# Redesigning a minibinder for a polyhydroxyalkanoic acid system protein

The target is a polyhydroxyalkanoic acid system protein from Planctomycetia.

Target sequence: MMIRWGRCLCCLGEDGRMPEFKTEVAHELGRDQAVDRLKEFVDQVQNQFQGQLDAADGAWAGHVLDFSLEASGVSITGQLIVEETRARVAGKLPLMALPMRGMIERQIAQQLQTALG

Starting binder: DEFEEAAEEADPEAYRIVEYYFERAQRKMEGKSPEEMIRIAYEAKRELERALERYRRRRRRRRRSRRFIITAMIIFLILLLIARAVQAIKRKNQ

Modelled complex:
Amino acid sequence: MMIRWGRCLCCLGEDGRMPEFKTEVAHELGRDQAVDRLKEFVDQVQNQFQGQLDAADGAWAGHVLDFSLEASGVSITGQLIVEETRARVAGKLPLMALPMRGMIERQIAQQLQTALG
Amino acid sequence: DEFEEAAEEADPEAYRIVEYYFERAQRKMEGKSPEEMIRIAYEAKRELERALERYRRRRRRRRRSRRFIITAMIIFLILLLIARAVQAIKRKNQ
Repeated sequence: MMIRWGRCLCCLGEDGRMPEFKTEVAHELGRDQAVDRLKEFVDQVQNQFQGQLDAADGAWAGHVLDFSLEASGVSITGQLIVEETRARVAGKLPLMALPMRGMIERQIAQQLQTALG
Repeated sequence: DEFEEAAEEADPEAYRIVEYYFERAQRKMEGKSPEEMIRIAYEAKRELERALERYRRRRRRRRRSRRFIITAMIIFLILLLIARAVQAIKRKNQ
């Protein structure tokens, strides 16, 4: 007899199956200055995406950026979280992108280091 | 099952191909103007597409490999455009 969750059917959503990526970099700017710096870079990235992707959205709530990118049925979502001594990115990838997760994490880290350095 | 399909598509050689063309594109973009960088990124996308298509034909994979190629191409382009944007701002501030 099932006593707790029964069958694990509550985990059937597509989001529960999407691979995650995450990375972080250290910085010495302090949170507010790092946020200001990253807003400039995020604006430029969004400008680069104009006309190249079906959608590229980002919304800042304090020191957290929620972002969403979409092109040709490929969807990438996540957050950039800016803290006093580090910036962290965590997000979700399509299942077909699993082989590229390590490359994605390394490249995001490199770009964050460049932007915050 | 989507997760099991993605695990079956996980292939170290395909990953190495994507990584090779990404590093190649980054080297070509060094010292270039933003306009040249976008042209290099799209040329690199085409080179990668051809390489992955040759790889797919050797493996005789059909629909699953095509979805992988499309996904890889989009992510590849996204990462190159991010790199271009960051470099453009750093150059502007010098």

All structures and outcomes here are computed predictions, not measurements.

## D1S, Y42M and L81A

Is this mutant predicted to bind less well than its parent, the starting binder?

Result: No, far better, and it becomes the parent. On binder helix 3, A81 keeps leucine's contact with target F49 and trades Q52 for Q48. On helix 2, M42 drops tyrosine's hydrogen bond to target Q52, while position 1 stays free. Less bulk may let the binder settle closer, though no replacement is tested alone.

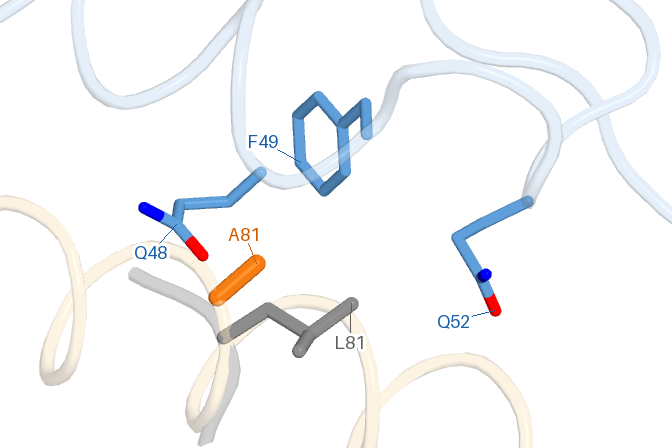
L81A, old side chain gray and new orange, with target Q48, F49 and Q52 in blue. Each close-up shows one of several predicted models, with close polar atoms joined by dashes; only those that persist from model to model count as bonds in the text.

## E2N, Y15Q and A72G

Do these replacements enhance, reduce or preserve predicted affinity?

Result: They reduce it sharply, so the parent stays. Binder Y15 and A72 both touch target M100 in the parent, and the mutant cannot be placed reliably. Polar glutamine and helix-loosening glycine may undermine that greasy contact.

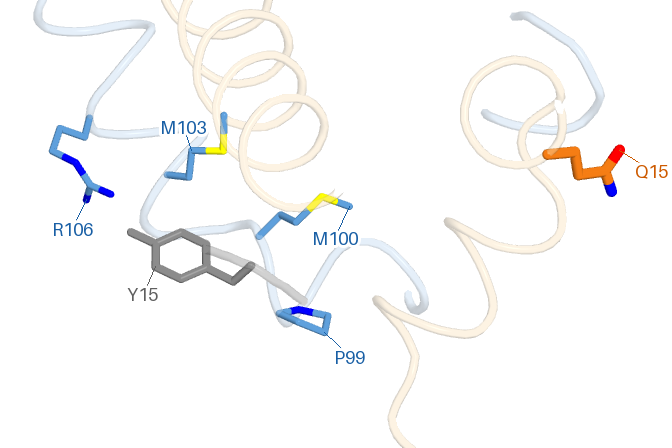
Y15Q, overlaid on the parent's pose, near target P99, M100, M103 and R106.

## E9P, E19I and V86F

Will the target be held less tightly in the model?

Result: Yes, far less tightly. Binder I19 cannot keep glutamate's salt bridge to target R106, and F86 loses valine's contact with target F41, perhaps because the ring is too large. Binder P9 reaches target P99 without rescuing the mutant.

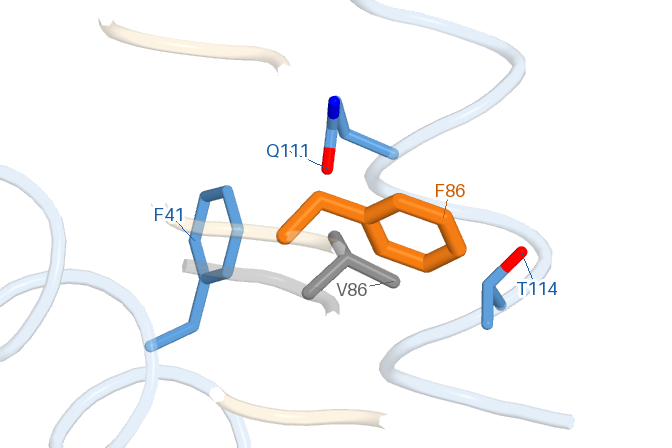
V86F beside target F41, Q111 and T114.

## E19Y, T71R and L79E

Should we expect these replacements to improve the binder?

Result: No, expect a steep decline. No dependable binding arrangement emerges. The parent's T71 rests on target M96 and A97, and its L79 on target Q107, so burying charges here is probably costly. Tyrosine also cannot form the salt bridge to target R106.

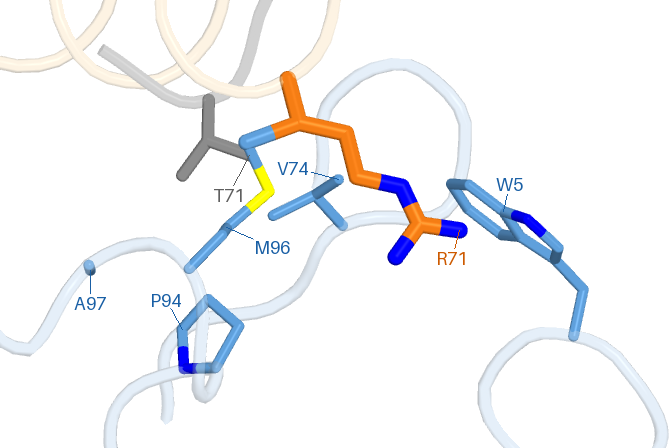
T71R with target V74, M96 and A97.

## F22W, T71I and R84A

Does this mutant bind less well in the prediction?

Result: Yes, far less well. Binder W22 hydrogen-bonds to target Q107 but leaves M103, while binder I71 adds target V74. The binder's A84 exchanges arginine's hydrogen bonds to target Q48 for contact with F49. These mixed changes reveal no clear culprit.

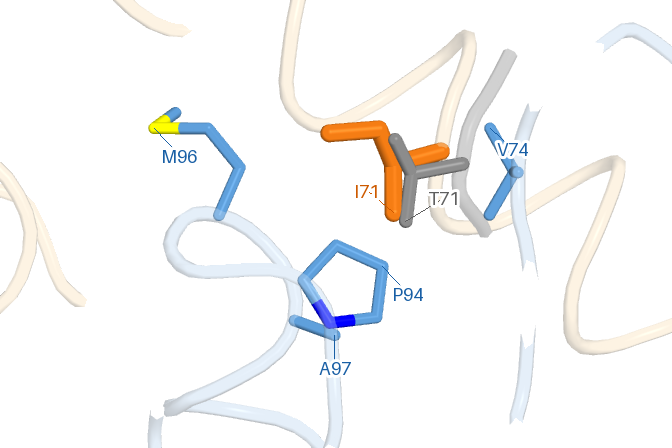
T71I among target V74, P94, M96 and A97.

## A10S, F22W and L79K

Is this set predicted to be affinity-enhancing, affinity-reducing or neutral?

Result: Strongly affinity-reducing. The mutant finds no convincing placement. The parent's F22 and L79 both lie against target Q107, and charged lysine plausibly disrupts that packing, although the larger tryptophan may contribute.

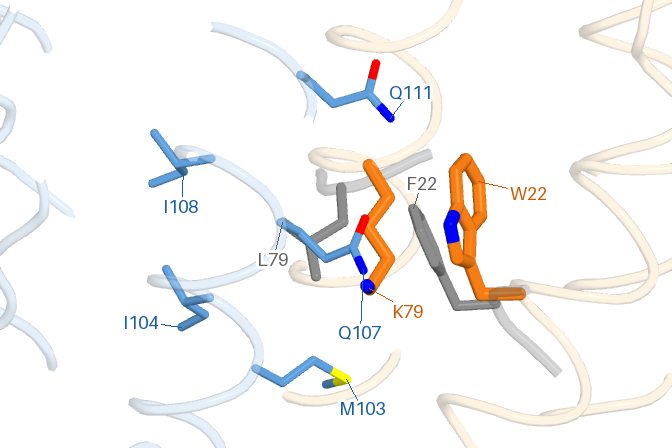
L79K and F22W with target M103, I104 and Q107.

## E5K, E23M and I78E

Is a looser grip on the target expected?

Result: Yes, much looser. The complex cannot be modelled with confidence. The parent's E5 and E23 hardly engage the target, but its I78 sits against target F49 and L69. Putting a carboxylate on that hydrophobic patch is the likeliest problem.

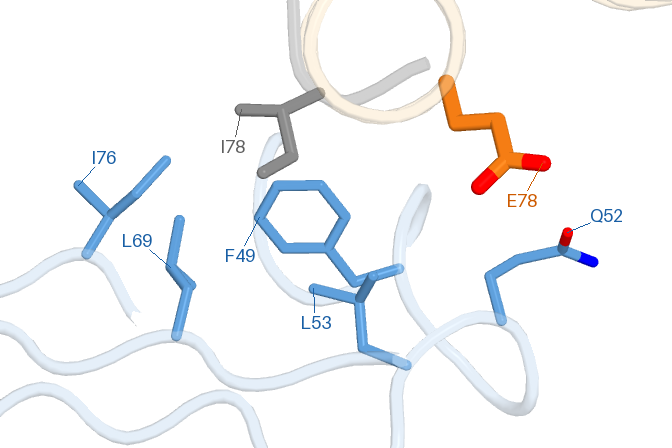
I78E, overlaid on the parent's pose, near target F49, L53, L69 and I76.

## Q26L, I74L and A83S

If we introduce these three, should binding improve?

Result: No, expect a decline. Binder L74 keeps target V74 but loses A71, suggesting that leucine's shape fits less well. Binder L26 gives up glancing contacts, and a new hydrogen bond from S83 to target Q111 evidently does not compensate.

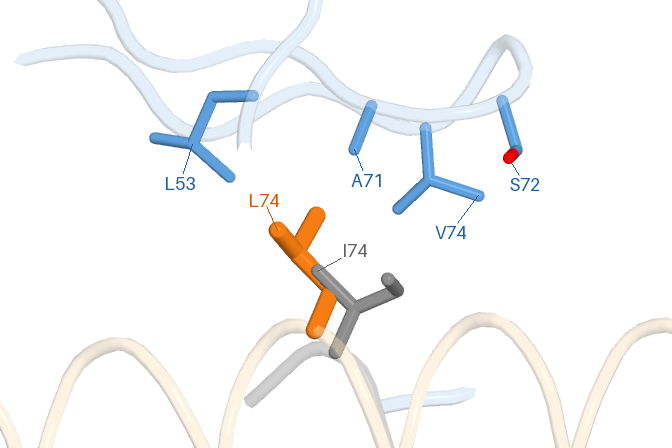
I74L beside target L53, A71, S72 and V74.

## F3Y, I74A and R84A

Is this mutant predicted to bind less well than the parent?

Result: No, it binds better and becomes the new parent. Binder A74 retains target A71 and V74 despite its size, and Y3 still touches target L95. As A84 lets go of target Q48, the backbone of binder P34 hydrogen-bonds to it. Smaller side chains may ease the fit, but the credit cannot be divided.

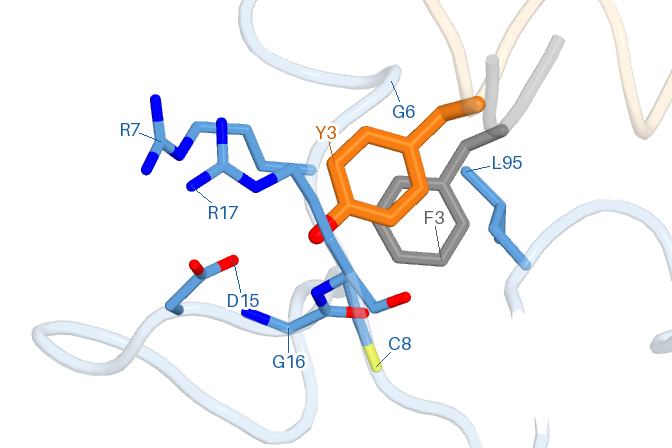
F3Y near target R17 and L95.

## Y15D, A83Q and A85F

Does computed affinity rise, fall or hold?

Result: It falls steeply. On helix 1, D15 only grazes target M100 and M103 and loses tyrosine's hydrogen bonds, suggesting that a short acid suits these methionines poorly. Binder F85 still meets target F41, Q44 and V45 but loses its backbone bond to Q48. Binder Q83 remains peripheral.

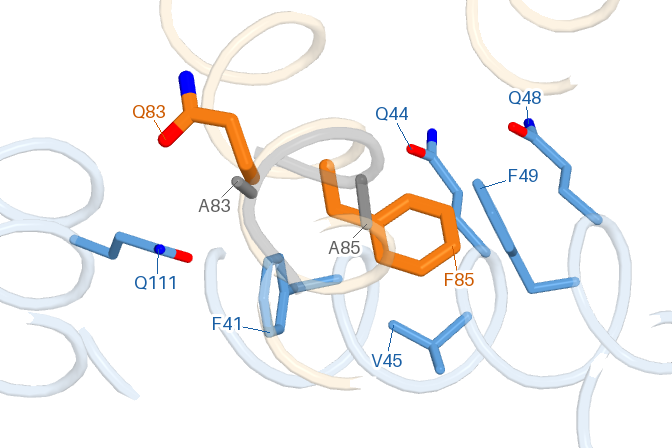
A85F and A83Q with target F41, Q44, V45, Q48 and Q111.

## E19Q, A83T and I89Y

Will the modelled target be bound less tightly?

Result: No, about equally tightly, and the parent stays. Binder Q19 loses the salt bridge to target R106, T83 settles against target Q111, and Y89 trades target Q44 for R37. Either the bridge is dispensable or the new contacts offset its loss.

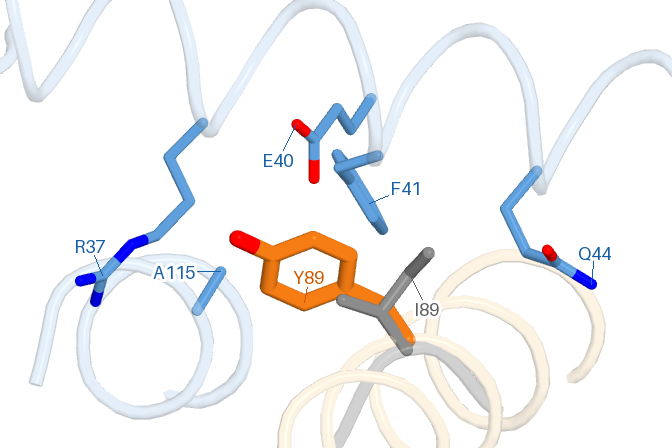
I89Y near target R37, E40 and Q44.

## Y3D, R67W and A85R

Should we expect a better binder from this set?

Result: No, expect a far worse one. Its placement on the target is uncertain. The parent's A85 nestles against target F41, Q44 and V45, probably leaving little room for charged arginine. The other replacements alter residues touching target L95 and M96 and may add to the damage.

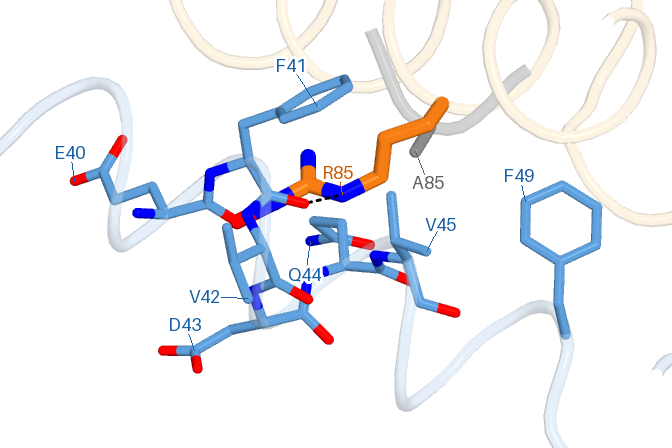
A85R with target F41, Q44 and V45.

## E2A, P34W and I75F

Does this mutant have weaker predicted binding?

Result: Yes, weaker. Binder F75 reaches target L93 and P94 but leaves M100, so a ring may sit awkwardly in isoleucine's pocket. Binder W34 hydrogen-bonds to target Q44 in place of proline's backbone bond to Q48, and binder A2 loses target L95.

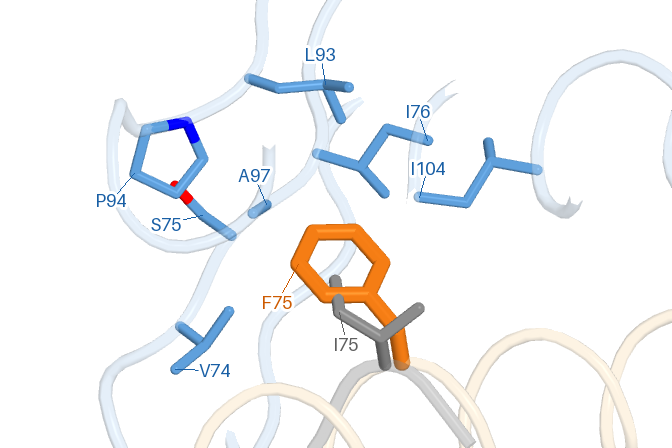
I75F among target V74, I76, L93, P94, A97 and I104.

## D11V, Y15M and V18M

Is the predicted effect on affinity enhancing, reducing or neutral?

Result: Enhancing, so this mutant becomes the parent. Binder M15 gives up tyrosine's hydrogen bonds but keeps target M100, which binder M18, F68, T71 and A72 now also touch. Binder V11 makes no lasting contact. Flexible, nonpolar methionines may help the two helices close around target M100.

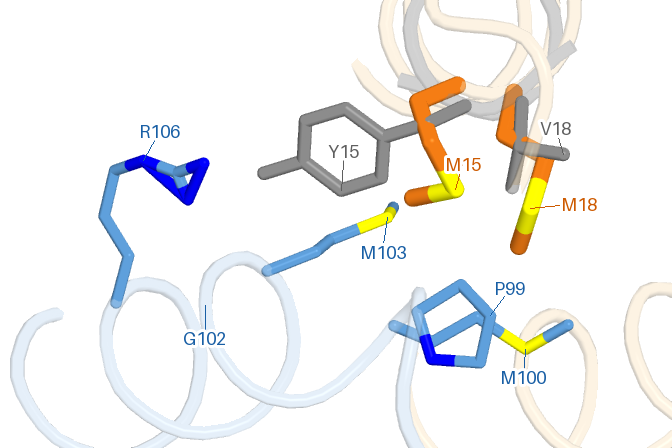
Y15M and V18M beside target P99, M100, M103 and R106.

## T71V, V86A and I89L

Will these replacements loosen the predicted binding?

Result: No, it is about as tight, and the parent is kept. Binder V71 matches threonine's shape and contacts, suggesting the hydroxyl is unnecessary. Binder A86 releases target F41 while L89 picks it up, perhaps balancing the change.

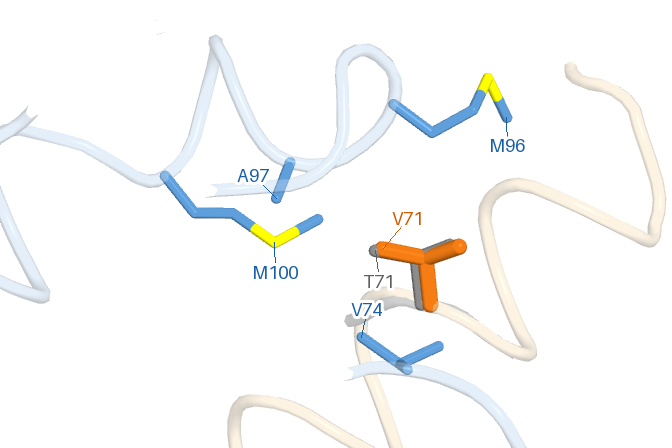
T71V against target V74, M96, A97 and M100.

## E8K, L79R and I82Q

Would we expect improvement from this mutant?

Result: No, expect a decline. Binder R79 and Q82 both hydrogen-bond to target Q107 but lose target I104 and L69, respectively, while binder K8 stays clear. The salt bridge to target R106 also goes. Polar bonds seem a poor substitute for hydrophobic packing here.

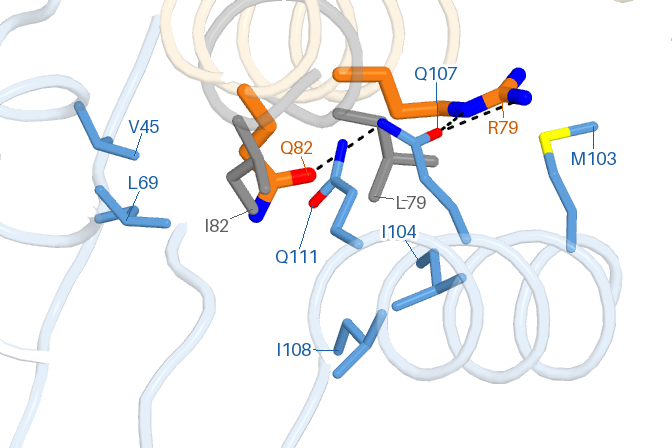
L79R and I82Q with target L69, I104, Q107 and Q111.

## A6K, I75M and A84Q

Is this mutant computed to bind less well?

Result: Yes, less well. Binder M75 keeps all of isoleucine's partners, and K6 has none. Binder Q84 hydrogen-bonds to target Q48, but binder P34 loses its own bond there and I38 loses target Q48 and F49. The longer side chain at 84 may displace helix 2.

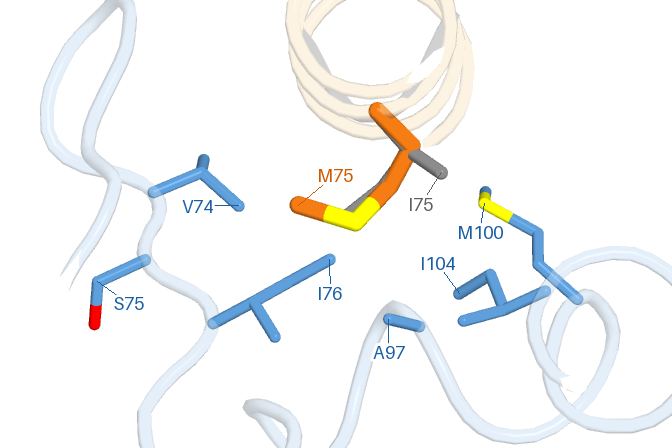
I75M among target V74, I76, A97, M100 and I104.

## V86A, I89L and K90V

Is predicted affinity enhanced, reduced or unchanged?

Result: Essentially unchanged, so the parent stays. Contact with target F41 again passes from binder position 86 to 89. Binder V90 still touches target T114 without lysine's hydrogen bond, and K92 loses its salt bridge to target E40. This end of helix 3 appears tolerant.

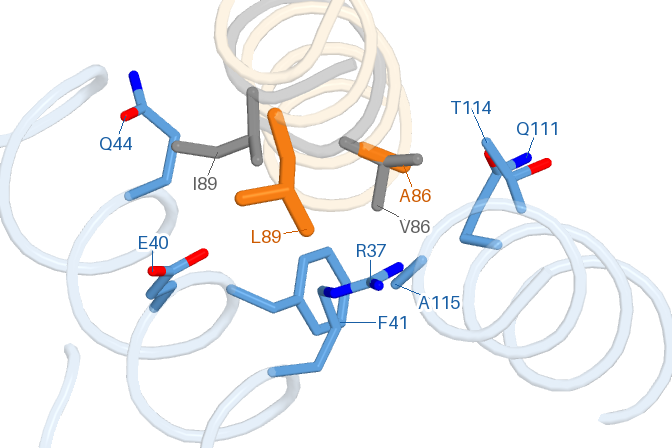
I89L and V86A near target E40, F41, Q111 and T114.

## What this target wants from a binder

The best design carries D1S, F3Y, D11V, Y15M, V18M, Y42M, I74A, L81A and R84A, and is predicted to bind far better than the start.

Final binder: SEYEEAAEEAVPEAMRIMEYYFERAQRKMEGKSPEEMIRIAMEAKRELERALERYRRRRRRRRRSRRFIITAMAIFLILLAIAAAVQAIKRKNQ

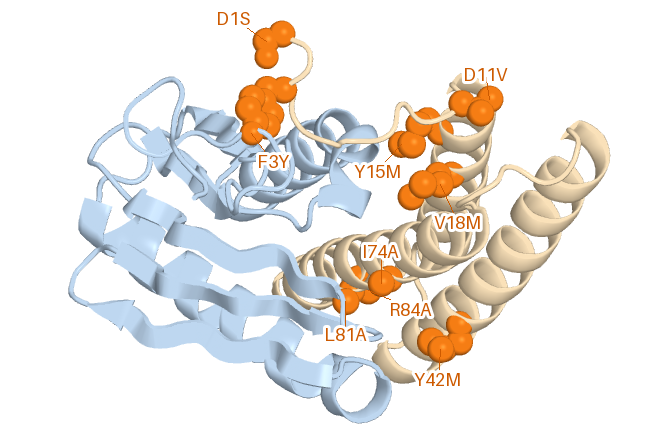
The final complex, target pale blue and binder pale orange, with side chains changed from the start as orange spheres.

The predictions favor a hydrophobic face on binder helix 3, where I75, I78, L79 and I82 cover target L69, V74, I76 and I104. They favor alanine at binder positions 74, 81, 84 and 85, and compact threonine or valine at 71. From helix 1, they favor nonpolar M15, M18 and F22 over target M100 and M103. Positions 86, 89 and 90 accept some variation.

Because replacements come in groups, individual lessons are inferences. The predictions disfavor charges at binder positions 15, 71, 78, 79 and 85, aromatic rings at 75, 85 and 86, and hydrogen bonds gained at the expense of hydrophobic packing.